Editing a minibinder against a Clostridium scindens alpha/beta hydrolase

The surface this binder covers is a beta strand, with helices on either side, in an alpha/beta hydrolase from Clostridium scindens. The 71-residue minibinder pairs its third strand with that target strand, backbone to backbone. Its first helix lies against one flank, and side chains from its sheet meet the other.

Target sequence, possibly one domain of the protein: MRYMEIPVRTECSQPYARLETYILDTPADKIRIARRPMVIICPGGGYEKLSYREGEPLAVHFMNQGYHACVLRYSVVPSRYPAALLELGMAMKLIHEHAQDWHVDTDKIILHGASAGGHLVASLGVFWHQKWLGKMLKV

Starting binder: HKRRAVLVKLKSGAVVLNLKDGNRSIVVFVYKSDPSLEELDEFIEIADLLFDGKPEEIDPDKYEVTIEDFN

Folding the sequences together gives this model.
Amino acid sequence: MRYMEIPVRTECSQPYARLETYILDTPADKIRIARRPMVIICPGGGYEKLSYREGEPLAVHFMNQGYHACVLRYSVVPSRYPAALLELGMAMKLIHEHAQDWHVDTDKIILHGASAGGHLVASLGVFWHQKWLGKMLKV
Amino acid sequence: HKRRAVLVKLKSGAVVLNLKDGNRSIVVFVYKSDPSLEELDEFIEIADLLFDGKPEEIDPDKYEVTIEDFN
């Protein structure tokens, strides 16, 4: 398992904004191993602080199921919209850029969000893939 | 490219959304509060079926499933 902390800061980001990655090992003959799915965990906390319980413990649970994991420590107060959304977008970009090195199946990415993190991931889902879905979900 | 959205509502009120656009696929999981380990296991099973393109295997007696196709 490789643990890394990668800055995901923009102009509006807090200095702590980062992606904490939990990359499962790939055996030396990775030719026979399919690429793994990956989860991006966006902790809750009302955009005021990030829940510790919804970070590493969730990442470990997903890794136990064969997922690569990462936790987005996104900007909260005093940062405002769109800092957290841009940071999540940067996390998605980083995953796609590292997909070969990390052995990520980019067709199997989960955005996982609880409370405020749920609002964040739903916002990206609407923006990233389908404007029509925003109308359906009234977001 | 065929576009598809699959929405799965859990009894807890948690929501799983799968968005497909051609070969690109993403799963979004939304909770109100900390998920239990049981809910995480349910989610992972649902996600695996969605990634495998098998939304019809999601138990309709246990979950509310909505599928919409677009061009």

Nothing here is measured in a lab: structures and outcomes alike are computed predictions. Each candidate is made from the running best and compared with it, and its edits carry forward only if it comes out ahead.

1. Is the I26L candidate going to bind the target worse? Result: No, the prediction is about equal. In the binder's third strand, I26 rests against target L111 and H129. Leucine keeps L111 and trades H129 for target I109 and W128. The two side chains are equally large and nonpolar, which may explain the even exchange. The starting design remains the running best.

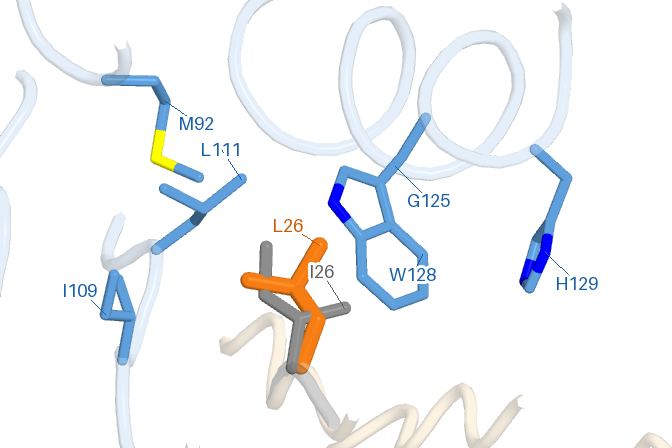
I26L among target M92, I109, L111, G125, W128 and H129, with the old side chain gray, the new one orange and target residues blue. The close-ups each come from a single predicted structure, whose polar contacts are dashed; the text counts only contacts that most of the models share.

2. What is the predicted effect of L19E+A47E on binding? Result: Decline. L19, in the binder's second strand, touches target H129 and L133, whereas glutamate finds no lasting partner. In the binder's helix, E47 presses on target I110, which alanine only grazed. Both edits put charge beside nonpolar surface, a plausible cost, and neither is kept.

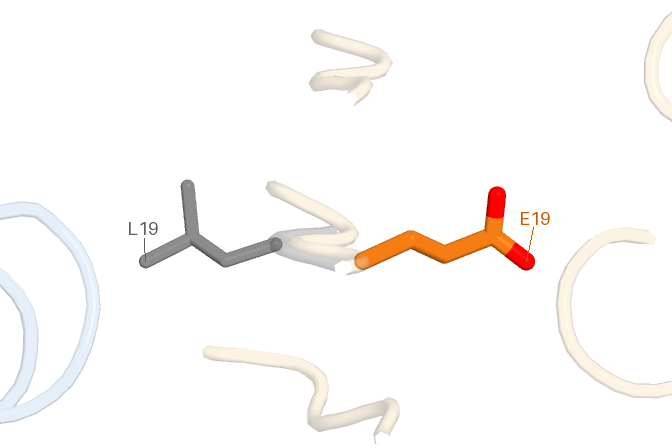
L19E, with the old binder overlaid on the new pose and no target residue near enough to draw.

3. Is A47E+F51Y worth making? Result: Probably not; binding is predicted to fall sharply. In the binder's helix, F51 lies against target K108 and I110. Tyrosine keeps both, adds target D107 and hydrogen bonds to the backbone of target I109. Binder E47 bonds to target Y67, while binder D48 stops doing so. The new bonds may not repay the cost of taking polar groups out of water.

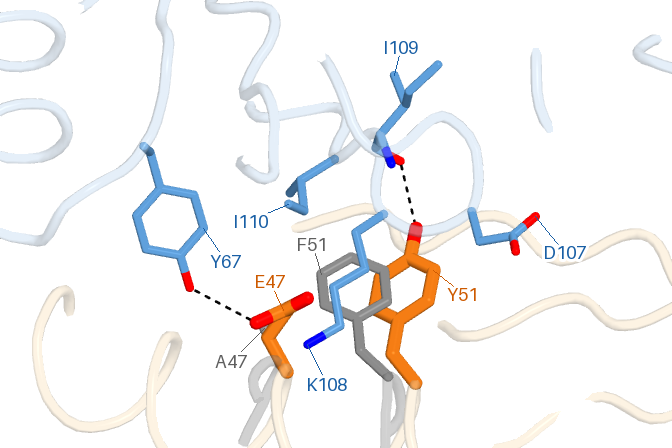
F51Y and A47E beside target Y67, D107, K108, I109 and I110.

4. Does R3Q make the binder stick better? Result: No, predicted binding is worse. R3, in the binder's first strand, only brushes target Q130. Glutamine settles against target W132, while binder F70 loses its contact with that tryptophan. The lost aromatic contact or the lost charge might matter, but the contacts give no clear explanation.

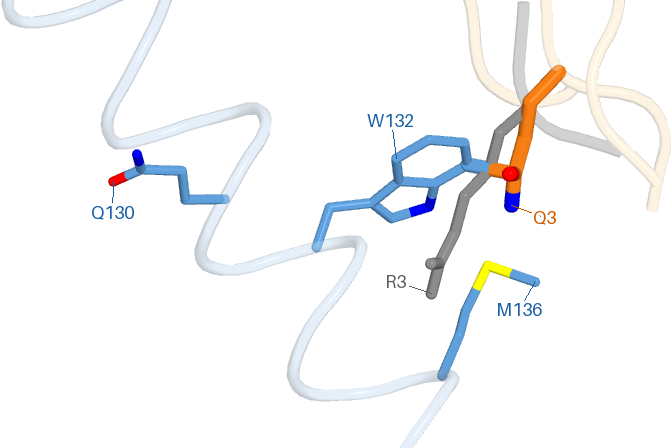
R3Q near target Q130, W132 and M136.

5. Is binding preserved in the F51M candidate? Result: No, it is predicted to be reduced. Methionine still meets target K108 and I110 and also reaches Y67, while binder L19 slips off target H129. Since this edit stands alone, it suggests that being nonpolar is not enough here: a flat, rigid ring seems to suit the patch better than a flexible chain.

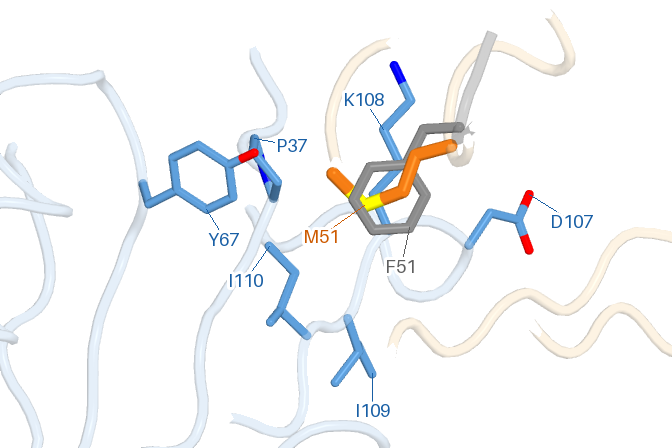
F51M with target P37, Y67, D107, K108, I109 and I110.

6. Does L19F+Y31F represent an improvement in binding? Result: Yes, a predicted improvement. Binder position 19 moves from target H129 and L133 to G125 and W128, where glycine's lack of a side chain may leave room for a ring. In the binder's third strand, F31 keeps tyrosine's backbone bonds and its contact with target A114, and adds target H112. Binder R24 and I26 also reach target W128, while binder F43 leaves target F62 and I110. Neither edit can be credited alone, and both enter the running best.

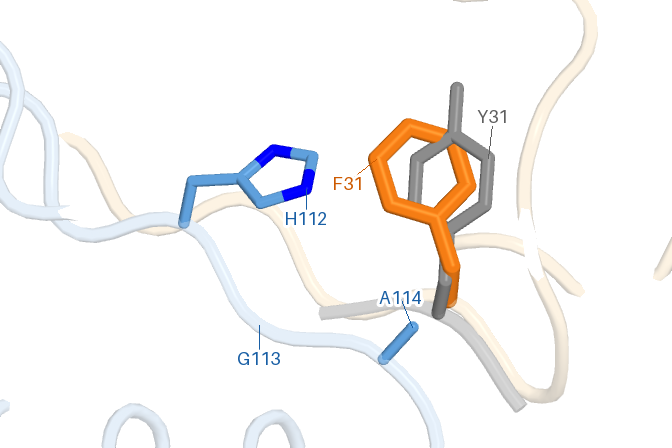
Y31F beside target H112, G113 and A114.

7. Will F29W+F70Y bind the target worse? Result: Yes, far worse in the prediction. F29, in the binder's third strand, fits against target F62, I110 and H112, and tryptophan loses I110. Position 70, in the binder's fourth strand, only skims target H129 with either ring. The larger W29 may fit poorly, even though binder L40 and F43 gain contacts, but the two edits are not tested apart.

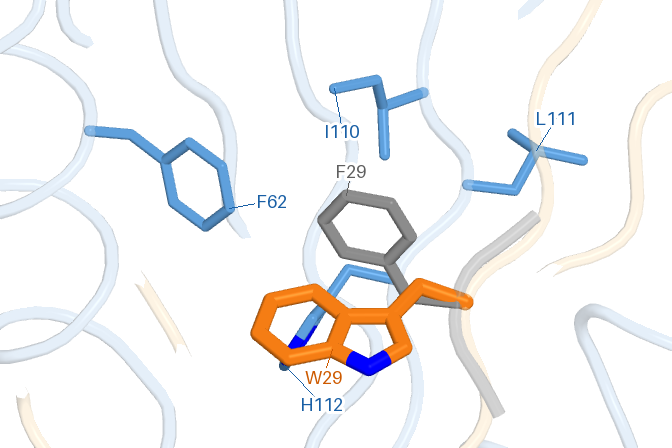
F29W among target F62, I110, L111 and H112.

8. What verdict describes the predicted binding consequence of D21E? Result: Decline, and a large one. D21, in the binder's second strand, lies just within reach of target H129. Glutamate makes no stable contact, and the binder adopts a different pose. The charge is unchanged, so side-chain length or local geometry probably matters, though such a faint contact does not explain so large a fall.

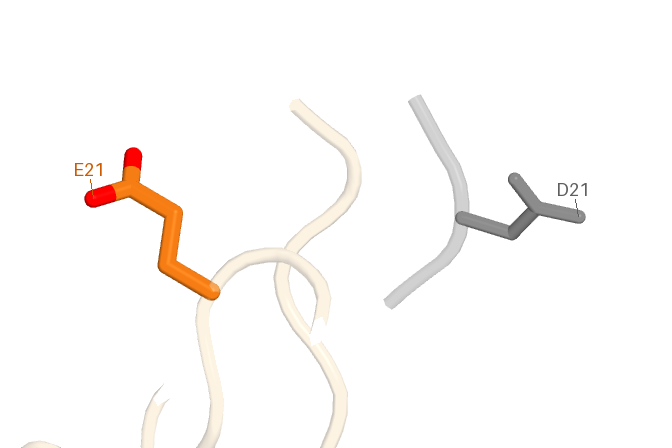
D21E, with the old binder superimposed on the new pose and no target residue close enough to show.

9. Would F19R+F51H be worthwhile? Result: Probably not; a steep drop in binding is predicted. Arginine gives up the hold that binder F19 has on target G125 and W128. Binder F51 spans target D107 through I110, but histidine retains only K108. New contacts elsewhere, including a salt bridge from binder D52 to target K108, apparently cannot replace two nonpolar rings.

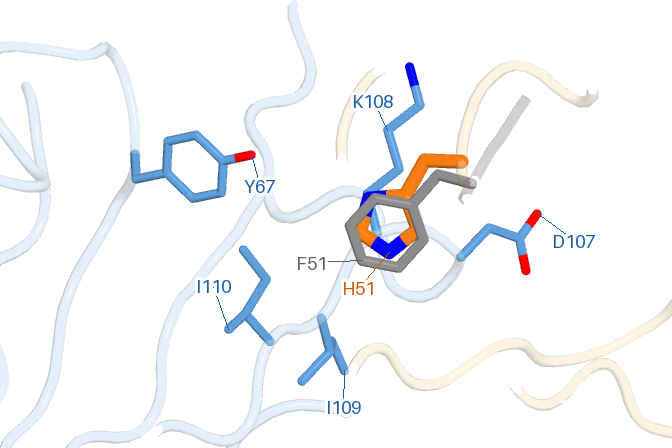
F51H beside target Y67, D107, K108, I109 and I110.

10. Does K32Q+L40M help the binder stick to the target? Result: No, predicted binding stays roughly where it was. Binder loop position 32 hardly meets target S115 as either lysine or glutamine. In the binder's helix, M40 keeps leucine's contacts with target H61 and F62 and adds L58. Both edits seem tolerated, but the added contact brings no evident gain, and neither carries forward.

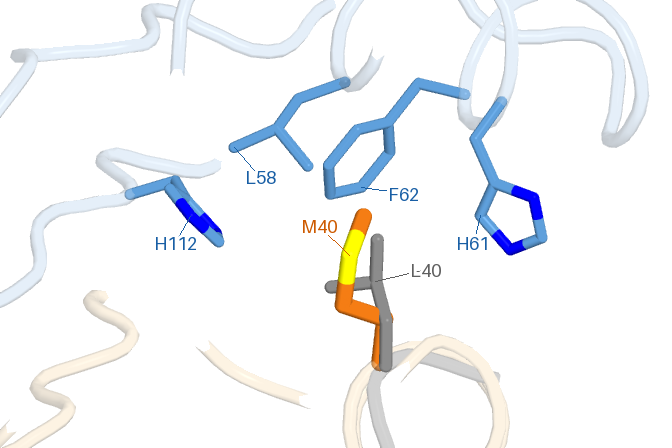
L40M among target L58, H61, F62 and H112.

11. Is binding preserved with I26L+D48R? Result: Preserved and improved, according to the prediction. Binder I26 touches only target W128 in the running best, while leucine also reaches the nonpolar I109 and L111 of the target strand. In the binder's helix, R48 loses aspartate's hydrogen bond to target Y67 and finds no steady replacement. I26L alone makes little difference in candidate 1, so the gain could come from D48R, from leucine's changed surroundings, or from both. Both edits join the running best.

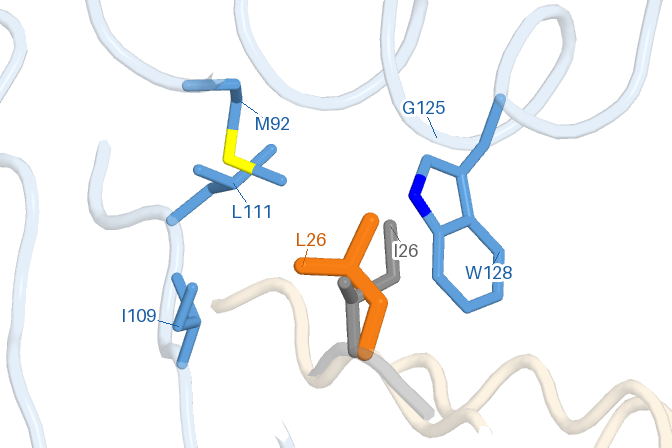
I26L among target M92, I109, L111, G125 and W128.

12. Is V28A+F29Q an improvement in binding? Result: No, a large predicted regression. These neighbors point to opposite faces of the binder's third strand. Alanine scarcely reaches target L111 and V121, against which valine sits snugly. Glutamine keeps the backbone pairing and hydrogen bonds to target H112, but loses target F62. Thinner nonpolar packing on both faces is a likely cause.

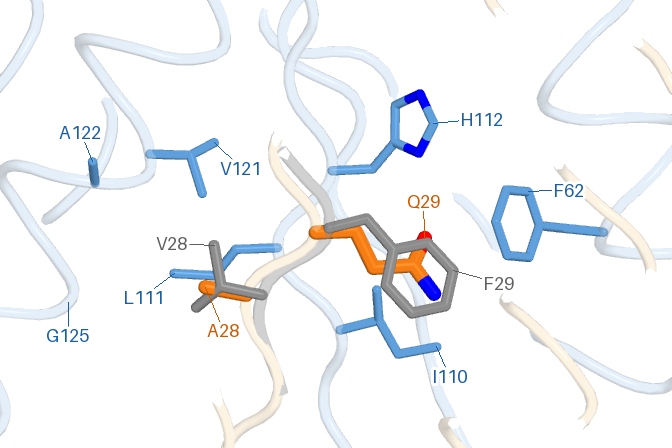
F29Q and V28A with target F62, I110, L111, H112, V121, A122 and G125.

13. Is V27E+F31H going to weaken binding? Result: Yes, predicted binding is much weaker. Binder E27 keeps valine's backbone bonds to target I109 and L111 but no longer rests on I110. Binder H31 retains phenylalanine's contacts and adds a hydrogen bond to target H112, while binder K32 loses its backbone bond to target S115. Polar side chains seem poorly suited to this strand, even when most of the pairing survives.

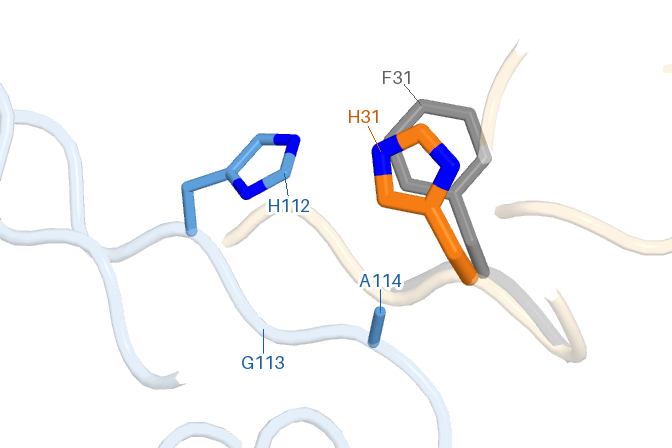
F31H beside target H112, G113 and A114.

14. What is R24K+F51Q expected to mean for binding? Result: Decline. Position 24, in the binder's third strand, stays against target W128 and keeps its positive charge. Glutamine at binder position 51 holds target K108 but loses I110, and binder D21 stops pressing on target H129. Uncovering the nonpolar I110 is a plausible cause, though R24K may contribute.

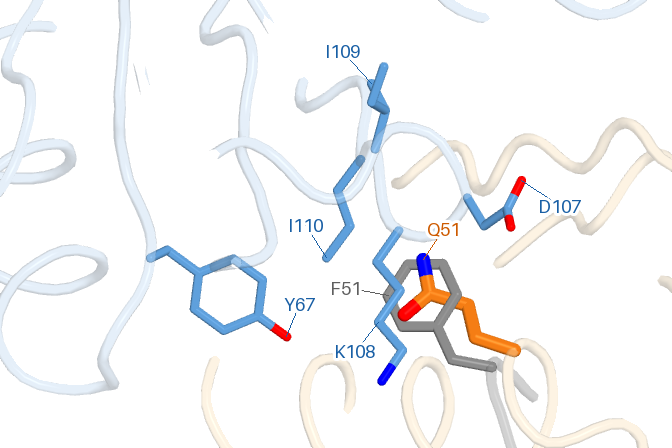
F51Q near target Y67, D107, K108, I109 and I110.

15. Is it worth putting R24L+F29L into the binder? Result: Probably not; predicted binding falls a long way. Binder L24 still touches target W128. Binder L29 keeps its backbone bonds and its contacts with target I110 and H112, but no longer reaches target F62. Leucine may be too small to fill the space the ring occupies, although the effect of R24L cannot be separated out.

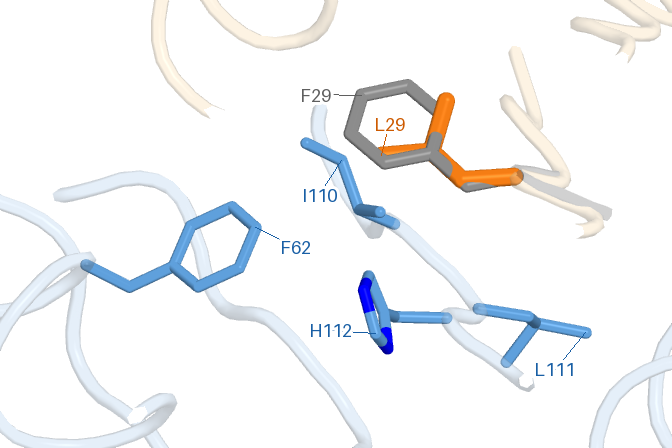
F29L among target F62, I110, L111 and H112.

16. Does D21A+L37F give the binder a better grip? Result: No, it makes predicted binding far worse. In the running best, binder D21 hydrogen bonds to target H129, and L37 in the binder's helix leans on target H61. Neither replacement keeps a steady contact, and the pose changes. This echoes D21E and hints that aspartate helps maintain the arrangement, though the bulkier F37 could also disturb it.

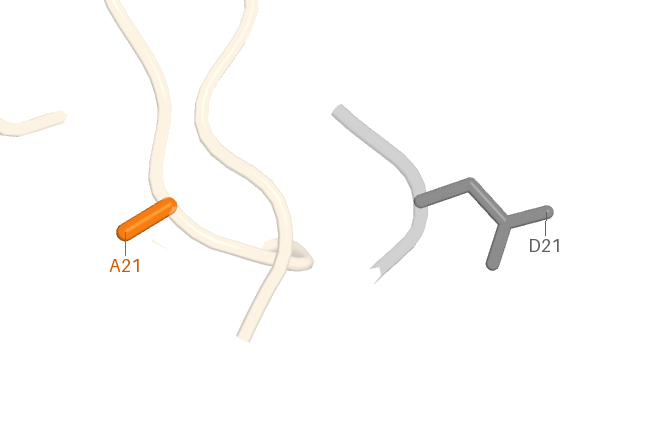
D21A, with the old binder laid over the new pose and no target residue within drawing range.

17. Does the F43A candidate preserve binding? Result: Yes, and it is predicted to improve it. Position 43, in the binder's helix, has no lasting target contact before or after. Elsewhere, binder F70 comes to rest on target H129 as binder D21 ceases to. These contacts do not readily explain the gain; removing a bulky ring may let the binder settle differently. F43A enters the running best.

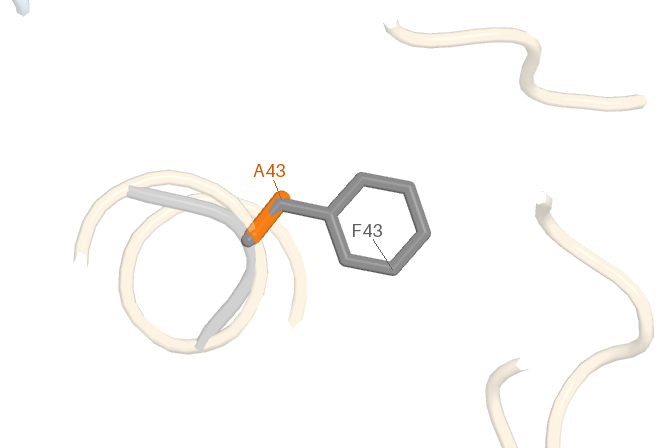
F43A, with no target residue near enough to draw.

18. Does F31Y+F51W improve binding? Result: No, the prediction is a large regression. Binder Y31 loses the backbone bonds to target G113 and S115 and the contacts with H112 and A114, touching target I110 instead. Binder W51 comes away from target K108, I109 and I110. Tyrosine pairs normally in the starting design, so the bulky tryptophan or the combination may be responsible. Neither edit is kept.

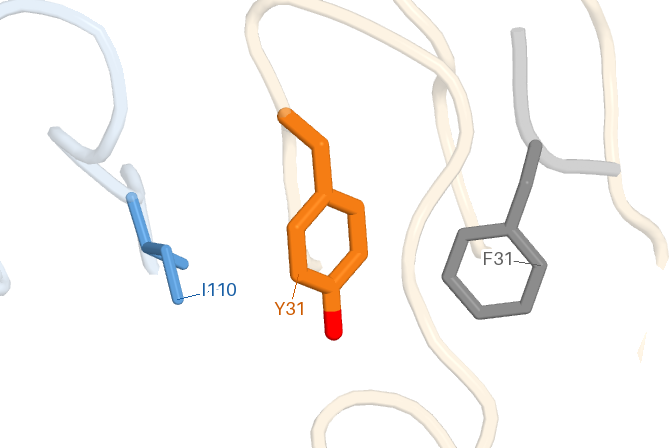
F31Y with target I110, the old binder overlaid on the new pose.

The best design overall is candidate 17, carrying L19F+I26L+Y31F+F43A+D48R. It is predicted to bind far better than the start, and its interface is modelled with confidence.

Final binder: HKRRAVLVKLKSGAVVLNFKDGNRSLVVFVFKSDPSLEELDEAIEIARLLFDGKPEEIDPDKYEVTIEDFN

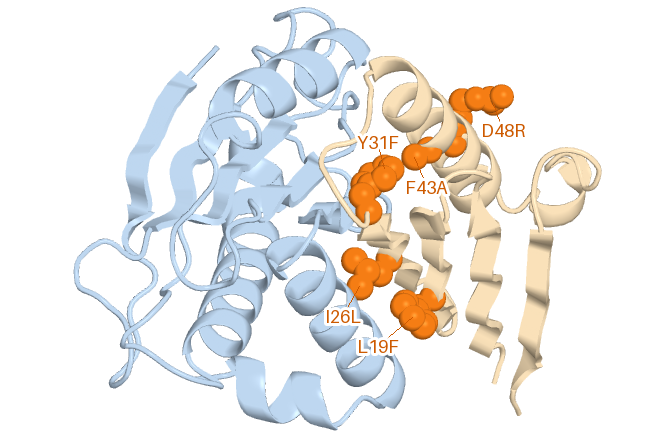
The whole final complex, with the target pale blue, the binder pale orange and side chains that differ from the start as orange spheres.

What does this target want from a binder? The predictions favor a strand whose backbone pairs with target I109, L111, G113 and S115 and whose side chains are nonpolar. Binder L26, V28 and V30 offer aliphatic groups on one face, toward target L111, G118, V121 and W128. On the other, binder V27, F29 and F31 cover target F62, I110, H112 and A114.

On the flanks, they favor phenylalanine at binder position 19, against target G125 and W128, and at position 51, against target K108 and I110. Binder L37, L40, D41 and I44 line the region around target H61 and F62, with methionine apparently tolerated at 40. They also favor a small residue at binder position 43 and aspartate at 21, although neither steadily touches the target in the final model.

The predictions argue against charged or polar replacements at the nonpolar sites, even when a hydrogen bond is gained, and against exchanging binder F29 or F51 for larger, smaller or more flexible side chains. Most of that evidence comes from paired edits, so the overall pattern is firmer than the verdict on any one substitution.